Notebook on a minibinder for the MSS4 homolog from Schizosaccharomyces

The surface covered here belongs to the guanine nucleotide exchange factor MSS4 homolog from Schizosaccharomyces. It is a mixed patch: greasy side chains on strands and a helix, edged by loops that carry charge and open backbone. The binder is an 87-residue helical minibinder. Structures and outcomes alike are computed; no measured affinity supports any of them.

Target sequence: MSNLRIVCQHCPSVVFNNKRPDVVKRPTMSAMLHSETQEDLETDDFFLLKDPFAFDNVSVSKPLANNYKLLACADCEKGPLGYYDSKNNEYLLLCSLEKN

Starting binder sequence: DRRRRRRRELARILRNLDAFLDFEPLGPPRPPRPRSPARLLEQQVNGFVMLYRILSPESRELMVEFLERHEDPAVVREFYREIRRRQ

Co-folded model of the target and the binder:
């Protein structure tokens, strides 16, 4: 099983460097926000994590109106990196972040 | 009717605004960051930039109209500096 390494697109921070998580299909950022989003955020492929300690440098927002939370880089607070589904305890990283 | 649609869109954007402005690290507790004016400005700008990146062009226009009308000119100036830097 290979490792996955994701670096923040805005600073040198390593967001995730651990065993490669399963990839799942979940609502897009657009569906989660009930708003149209940019095309690069219209993917439904996510790395699924359930343990917040598996991340190297991720932060979560206060709850959105629908009780999801945004994920951002913990060092620079830029993103989005994906979202957290509190109902199912799922941290969902956009697979598009792997592009390097 | 067009004004009513725009007001509803703005209300949706505003309901989520606080989520873009305040983040907490996952994992072990970290020392809290200082609440200096410079830090608070950075925090606000980063939130608005993230929201801008997420939103469609039409929603961006609504967000920017709100930002220009209601936020400190320093926040507005730094917001524009940040989004221009990426072009």

In the starting model, the binder's first helix and the loop after it lie along the target's Val58 to Leu64 stretch. Phe20 rests on target Leu70, Phe23 reaches Val60, Leu70 and Ala72, and Leu26 sits among Pro52, Phe55, Val58, Val60 and Tyr91. Further along, Arg30 pairs with target Asp75, Arg39 with Glu77 and Glu82 with Lys78, while Met50 and Ile54 on helix 2 cover Pro80 and its surroundings. Each round tests replacements on the best design so far.

The first round makes the replacement Arg53→Lys, on helix 2. Binding to the target is what is examined, and the predicted result is a gain over the starting design. Arg53 bonds through its side chain to the backbone of target Gly79. Lys53 keeps that bond, adds one to His10 and lies against Pro80. The positive charge is retained, so the added contacts are a plausible source of the gain. Lys53 is carried forward.

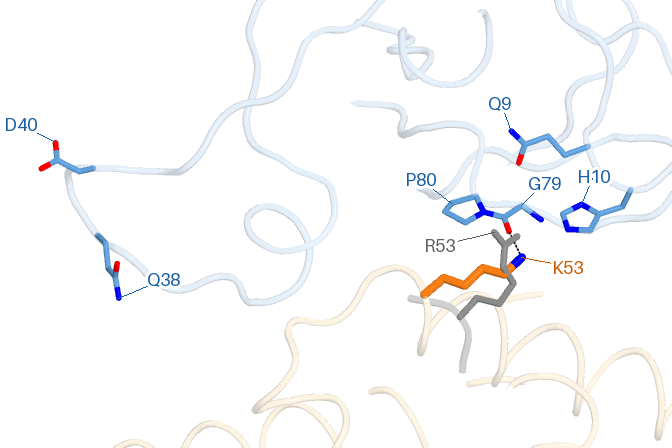
Close-up of Arg53→Lys, old side chain gray and new one orange, with target residues including His10, Gly79 and Pro80 in blue. Each close-up shows one of several predicted models, with close polar atoms joined by dashes; some don't hold up in repeat predictions, and the text doesn't count them.

The next replacement is Arg33→Trp, in the loop before helix 2. It seems that this variant binds the target less strongly than the best design so far, by prediction. Arg33 hydrogen-bonds to the backbone of target Asp75, whereas Trp33 settles on nothing there. Arg86 picks up contacts with His10, which do not appear to compensate. A bulky, uncharged ring probably suits this polar, acidic edge poorly. Arg33 stays.

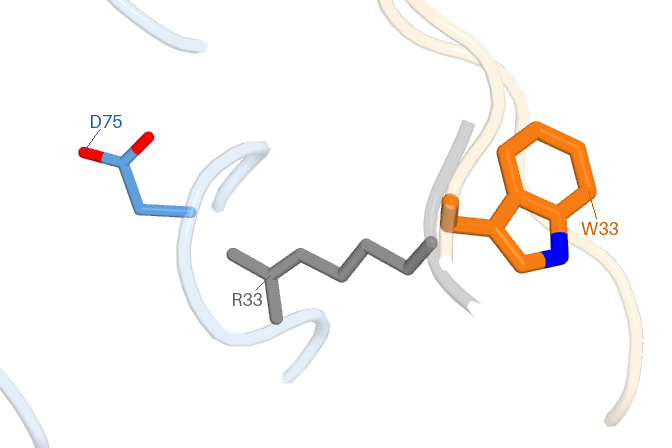
Close-up of Arg33→Trp, with target Asp75.

This round joins Phe20→Gln, on helix 1, with Gly27→Asp, in the following loop. The binder with Phe20→Gln/Gly27→Asp should bind the target less avidly than the best design so far. Phe20 lies against target Leu64 and Leu70; Gln20 keeps only Leu64, along with the backbone bond to Lys62. Residue 27 has no lasting contact either way. A polar side chain between two leucines is a likely cost, though the pair is not separated. Neither replacement is kept.

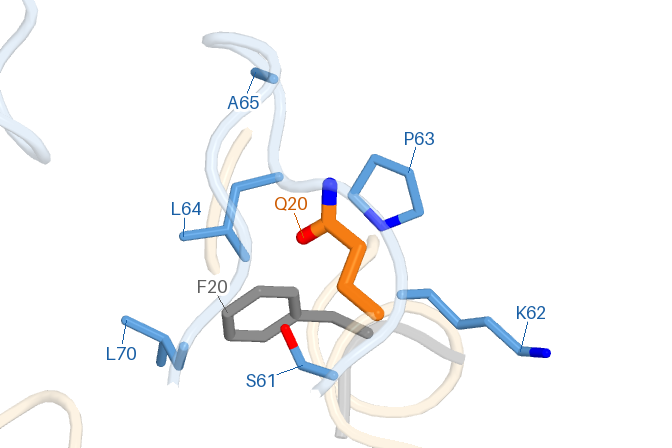
Close-up of Phe20→Gln, with target residues including Lys62, Leu64 and Leu70.

Leu55→Arg changes a loop residue just after helix 2. Here's the takeaway: predicted binding deteriorates. Leu55 only grazes target Ser30, Leu33 and His34, while Arg55 lies more firmly against Leu33. Asn46 and Met50 also gain contacts. On paper the interface has grown, so the contacts do not explain the loss. Leu55 stays.

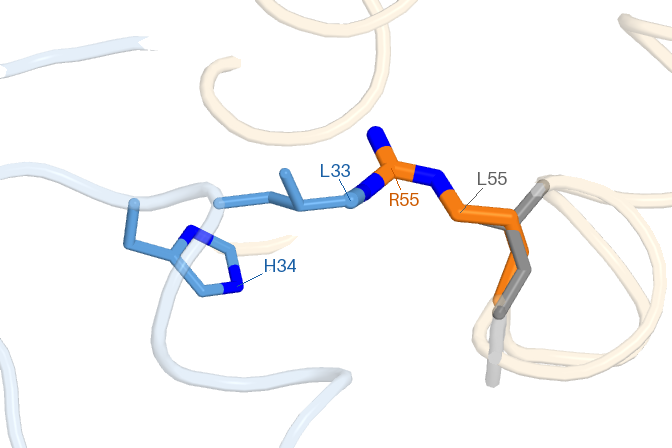
Close-up of Leu55→Arg, with target Leu33 and His34.

Two replacements come together next: Asn16→Phe, on helix 1, and Glu24→Gln, in the loop beyond it. For this variant, the interface with the target is predicted to bind better. Asn16 has no lasting contact in the best design so far, whereas Phe16 covers target Leu33 and Leu64. Gln24 keeps the backbone pairing with Val60 that Glu24 had. Arg12 now bonds to the backbone of Leu33, and Asp18 pairs with Lys62. An aromatic ring over two leucines fits the gain, but the share owed to each replacement is unknown. Both are carried forward.

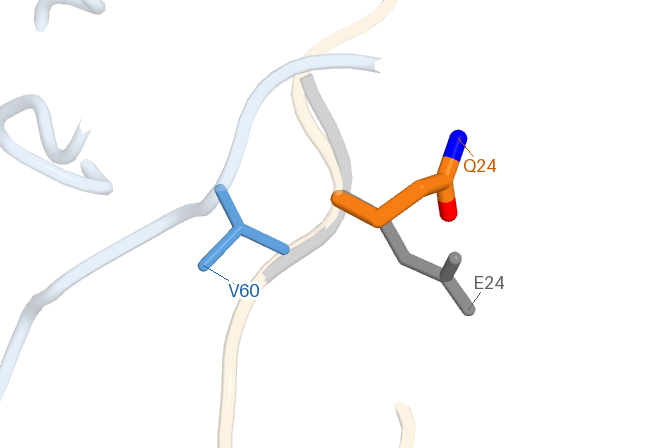
Close-up of Glu24→Gln, with target Val60.

Arg30→Gln, in the loop, is now combined with Arg60→Asp, on helix 3. Carrying both, the complex with the target is predicted to be much less stable than the best design so far. Arg30 forms a salt bridge with target Asp75 and bonds to Asn57 and the backbone of Asp56. Gln30 keeps only the Asn57 bond. Arg60 merely brushes target Gln38, and Asp60 loses even that. Giving up a positive charge beside Asp75 is a reasonable suspect, but Asp60 may contribute. Both arginines stay.

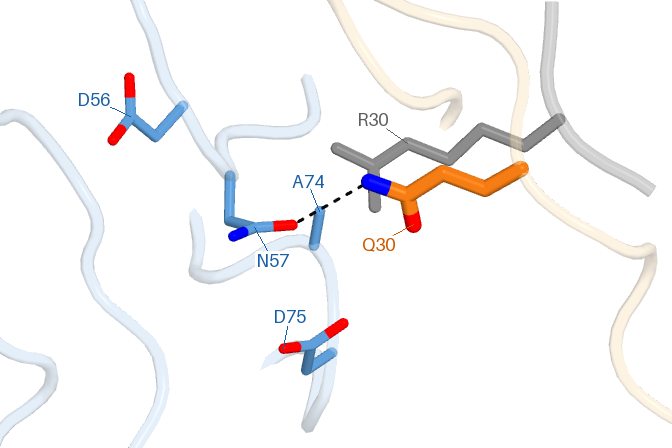
Close-up of Arg30→Gln, with target Asp56, Asn57, Ala74 and Asp75.

Three replacements follow: Arg12→Phe and Phe20→Tyr, on helix 1, and Arg60→Pro, on helix 3. Binding to the target is examined again, and the predicted result is a large loss relative to the best design so far. Phe12 lies against target Leu33 but gives up Arg12's bond to that residue's backbone. Tyr20 leaves Ser61, Leu64 and Leu70 and bonds to the backbone of Glu77 instead. Pro60 has no lasting contact. The lost cover over the leucines may matter, yet no single replacement can be blamed. None is kept.

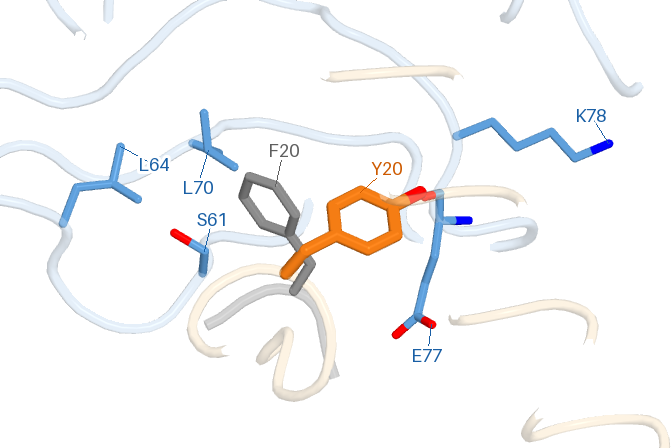
Close-up of Phe20→Tyr, with target Ser61, Leu64, Leu70, Glu77 and Lys78.

Pro28→Ile and Arg33→Lys both fall in the long loop between helices 1 and 2. It seems that this variant binds the target about as strongly as the best design so far, again by prediction. Pro28 leans on target Phe53, which Ile28 only skims. Lys33 bonds to the backbone of Ala74 and Asp75 and pairs with Glu77. Keeping a positive charge at 33 probably preserves what this acidic edge needs. With no clear gain, the design keeps Pro28 and Arg33.

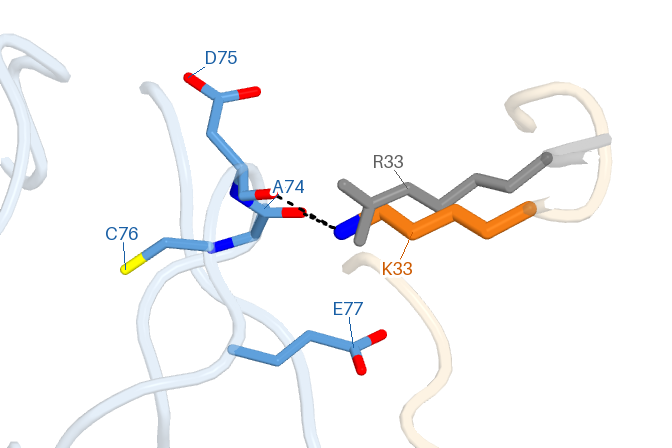
Close-up of Arg33→Lys, with target Ala74, Asp75, Cys76 and Glu77.

This round brings together Phe20→Leu, on helix 1, Pro28→Lys, in the loop, and Gln43→Ala, on helix 2. The binder with all three should bind the target more avidly than the best design so far. Leu20 drops Phe20's contact with Ser61 but still covers Leu64 and Leu70. Lys28 only skims Phe53, and Ala43 loses a faint touch on Glu77. Elsewhere, Arg12 bonds to His34, and Asn46 to Lys78 and the backbone of Glu77, while Asp18 lets go of Lys62. Leu20 remains greasy where the target is greasy, which is consistent with the gain without proving its source. All three are carried forward.

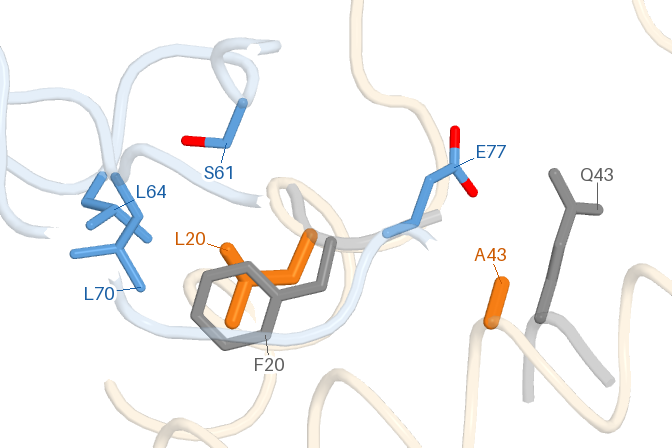
Close-up of Phe20→Leu and Gln43→Ala, with target Ser61, Leu64, Leu70 and Glu77.

Arg39→Gln, on helix 2, is tried with Ser59→Asn, on helix 3. Here's the takeaway: binding is predicted to deteriorate. Arg39 holds a salt bridge to target Glu77, and Gln39 makes no lasting contact. Binder residue 59 only skims His34 before and after. Losing the charge opposite Glu77 is the likelier cause, but Asn59 is not cleared. Arg39 and Ser59 stay.

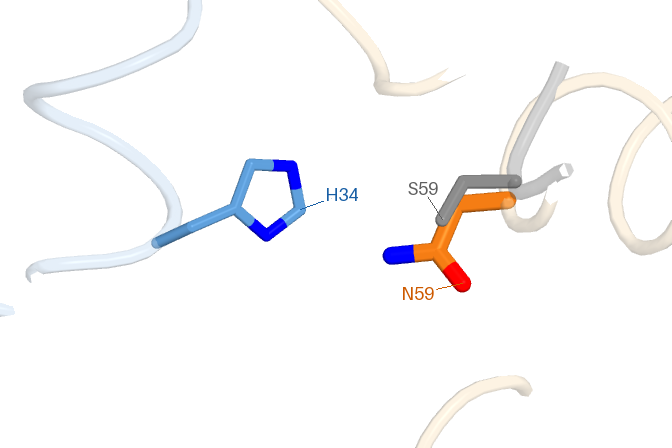
Close-up of Ser59→Asn, with target His34.

Phe23→His, in the loop after helix 1, is paired with Met50→Gln, on helix 2. For this variant, the interface with the target is predicted to bind far worse. Phe23 spans target Ser59, Val60, Ser61, Leu70 and Ala72. His23 gains hydrogen bonds to Ser59 and the backbone of Glu77 but loses Val60 and Leu70. Gln50 loses Leu70 too, keeping Gly79 and Pro80. Two more polar side chains now serve a greasy area, a probable cost that cannot be divided between them. Phe23 and Met50 stay.

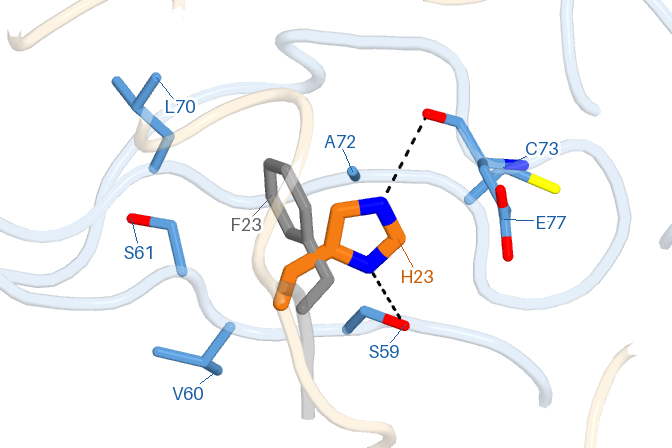
Close-up of Phe23→His, with target residues including Ser59, Val60, Leu70, Ala72 and Glu77.

Phe16→Pro, on helix 1, stands alone. Carrying it, the complex with the target is predicted to be less stable than the best design so far. Phe16 lies over target Leu33 and Leu64, which Pro16 only skims. Arg12 loses its bond to the backbone of Leu33, and Leu20 loses Leu64. The smaller, non-aromatic side chain covers less greasy surface, which may account for the loss. Phe16 stays.

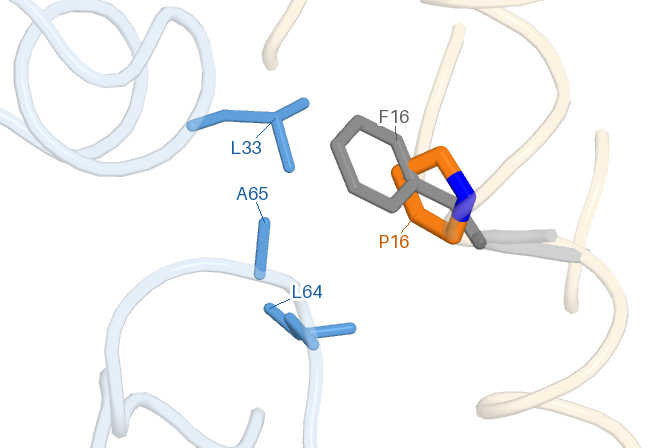
Close-up of Phe16→Pro, with target Leu33, Leu64 and Ala65.

Gly47→Glu is another single replacement, on helix 2. Binding to the target is what is examined, and the predicted result is a large loss relative to the best design so far. Neither Gly47 nor Glu47 has a lasting contact with the target. Nearby, Asn46 loses its bonds to Lys78 and the backbone of Glu77, and Arg12 loses His34. These shifts accompany the loss, but the contacts do not show how Glu47 causes it. Gly47 stays.

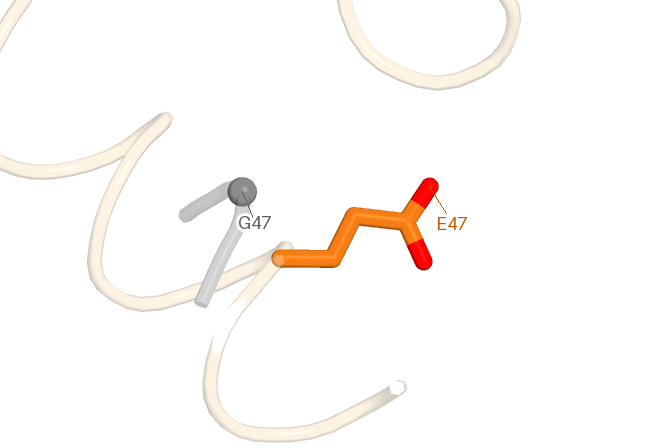
Close-up of Gly47→Glu, with no target residue near enough to be drawn.

Pro32→Lys, in the loop, Met50→Val, on helix 2, and Ser59→Asn, on helix 3, are tested together. It seems that this variant binds the target less strongly than the best design so far, according to the model. Val50 keeps Met50's contacts with Leu70 and Gly79 but loses Pro80. Residue 32 touches nothing lasting, and residue 59 again only skims His34. Lys53 also leaves Pro80. Valine's shorter side chain may cover too little, though the three replacements are not separated. None is kept.

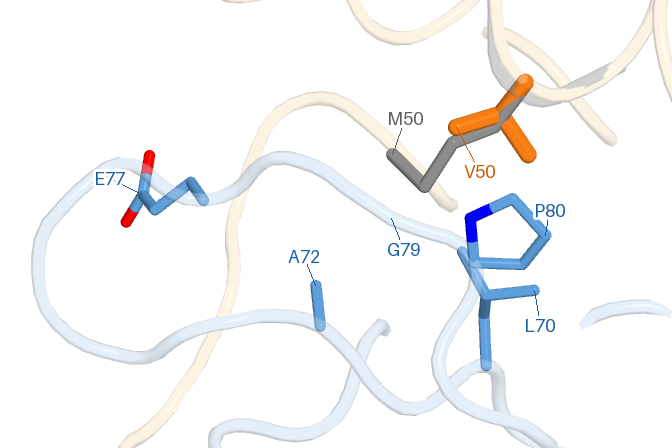
Close-up of Met50→Val, with target Leu70, Ala72, Glu77, Gly79 and Pro80.

Arg15→Ala sits on helix 1. The binder with this replacement should bind the target as avidly as the best design so far. Neither side chain has a lasting contact with the target, and the rest of the interface is unchanged. The even result is what an uninvolved position would be expected to give. Arg15 stays.

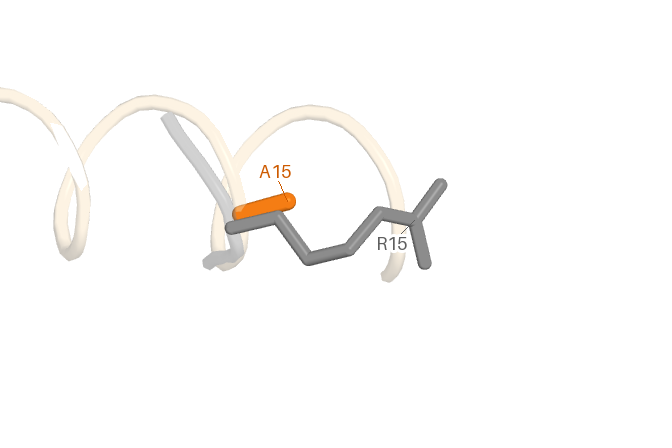
Close-up of Arg15→Ala, with no target residue near enough to be drawn.

Pro32→Lys and Met50→Val return, now with Gly47→Glu. Here's the takeaway: binding is predicted to deteriorate badly. Val50 touches target Lys78 and Gly79 but loses both Leu70 and Pro80, and Ile54 also leaves Leu70. Residues 32 and 47 make no lasting contact. Since Glu47 alone already brings a large predicted loss, it probably weighs heavily here. The design keeps Pro32, Gly47 and Met50.

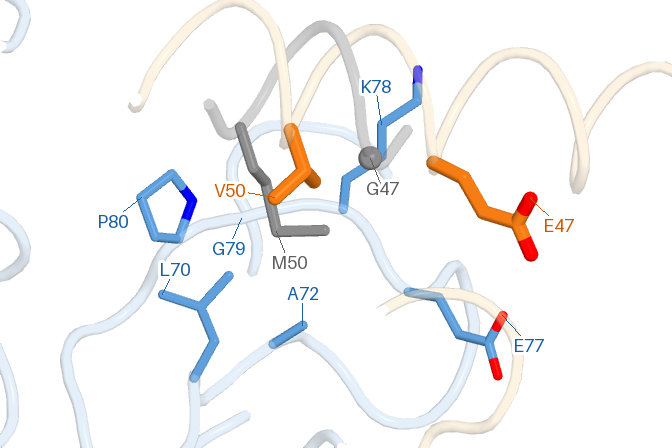
Close-up of Met50→Val and Gly47→Glu, with target residues including Leu70, Lys78, Gly79 and Pro80.

Arg85→Tyr lies near the binder's C-terminal end. For this variant, the interface with the target is predicted to bind no differently. Arg85 faintly touches target His10, and Tyr85 does not reach it steadily. So slight a contact probably contributes little. Arg85 stays.

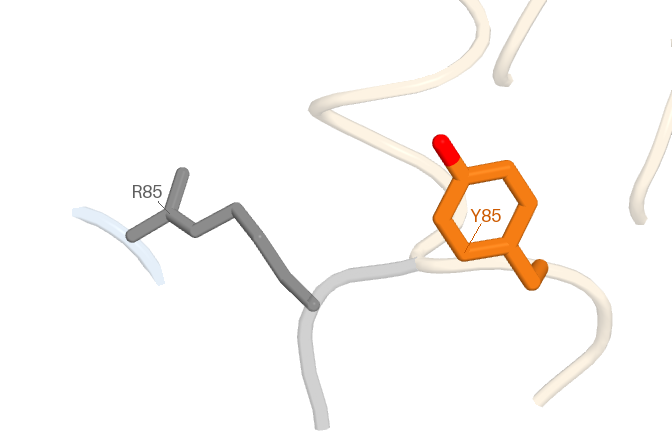
Close-up of Arg85→Tyr, the old binder laid onto the new pose, with no target residue near enough to be drawn.

Asp22→Glu, in the loop after helix 1, keeps the negative charge. Carrying it, the complex with the target is predicted to be as stable as the best design so far. Asp22 only skims Val60, Ser61 and Lys62, while the longer Glu22 forms a salt bridge with Lys62. That added pairing brings no predicted gain, and the contacts do not say why. Asp22 stays.

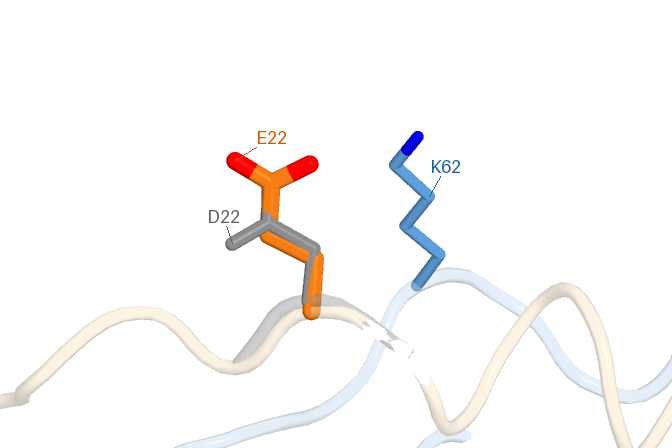
Close-up of Asp22→Glu, with target Lys62.

The best design overall is therefore the one carrying Asn16→Phe, Phe20→Leu, Glu24→Gln, Pro28→Lys, Gln43→Ala and Arg53→Lys. It is predicted to bind far better than the starting design.

Final binder sequence: DRRRRRRRELARILRFLDALLDFQPLGKPRPPRPRSPARLLEAQVNGFVMLYKILSPESRELMVEFLERHEDPAVVREFYREIRRRQ

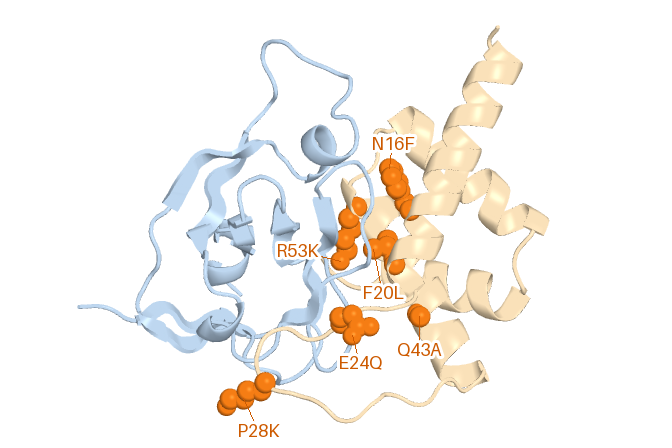
The whole final complex, target pale blue and binder pale orange, with the side chains that differ from the start as orange spheres.

What this target wants from a binder, as far as the predictions go, is a greasy center with a charged rim. Target Leu33, Leu64 and Leu70 favor hydrophobic cover from positions 16 and 20: Phe16 is preferred to proline there, and leucine serves at 20, while the variants with glutamine or tyrosine at 20 fare worse in combination with other changes. Phe23 and Met50 extend that cover to Val60, Ala72 and Pro80, and every variant altering them loses, though never through one isolated replacement at either site. Leu26 sits against Phe55 and Tyr91 but is never varied, so its importance is only inferred.

Around the rim, the predictions favor positive charge facing Asp75 and Glu77. Position 33 accepts arginine or lysine but not tryptophan, and the variants that neutralize Arg30 or Arg39 both lose, each alongside a second change. At 53, lysine is favored over arginine. Gly47 is best left alone, even though it touches nothing. Positions 15, 22 and 85 tolerate the replacements tried, so they offer freedom more than any predicted gain. The things to avoid are polar side chains over the leucines, lost positive charge along the acidic edge, and the assumption that more contacts mean stronger predicted binding: Arg55 adds contacts and still loses.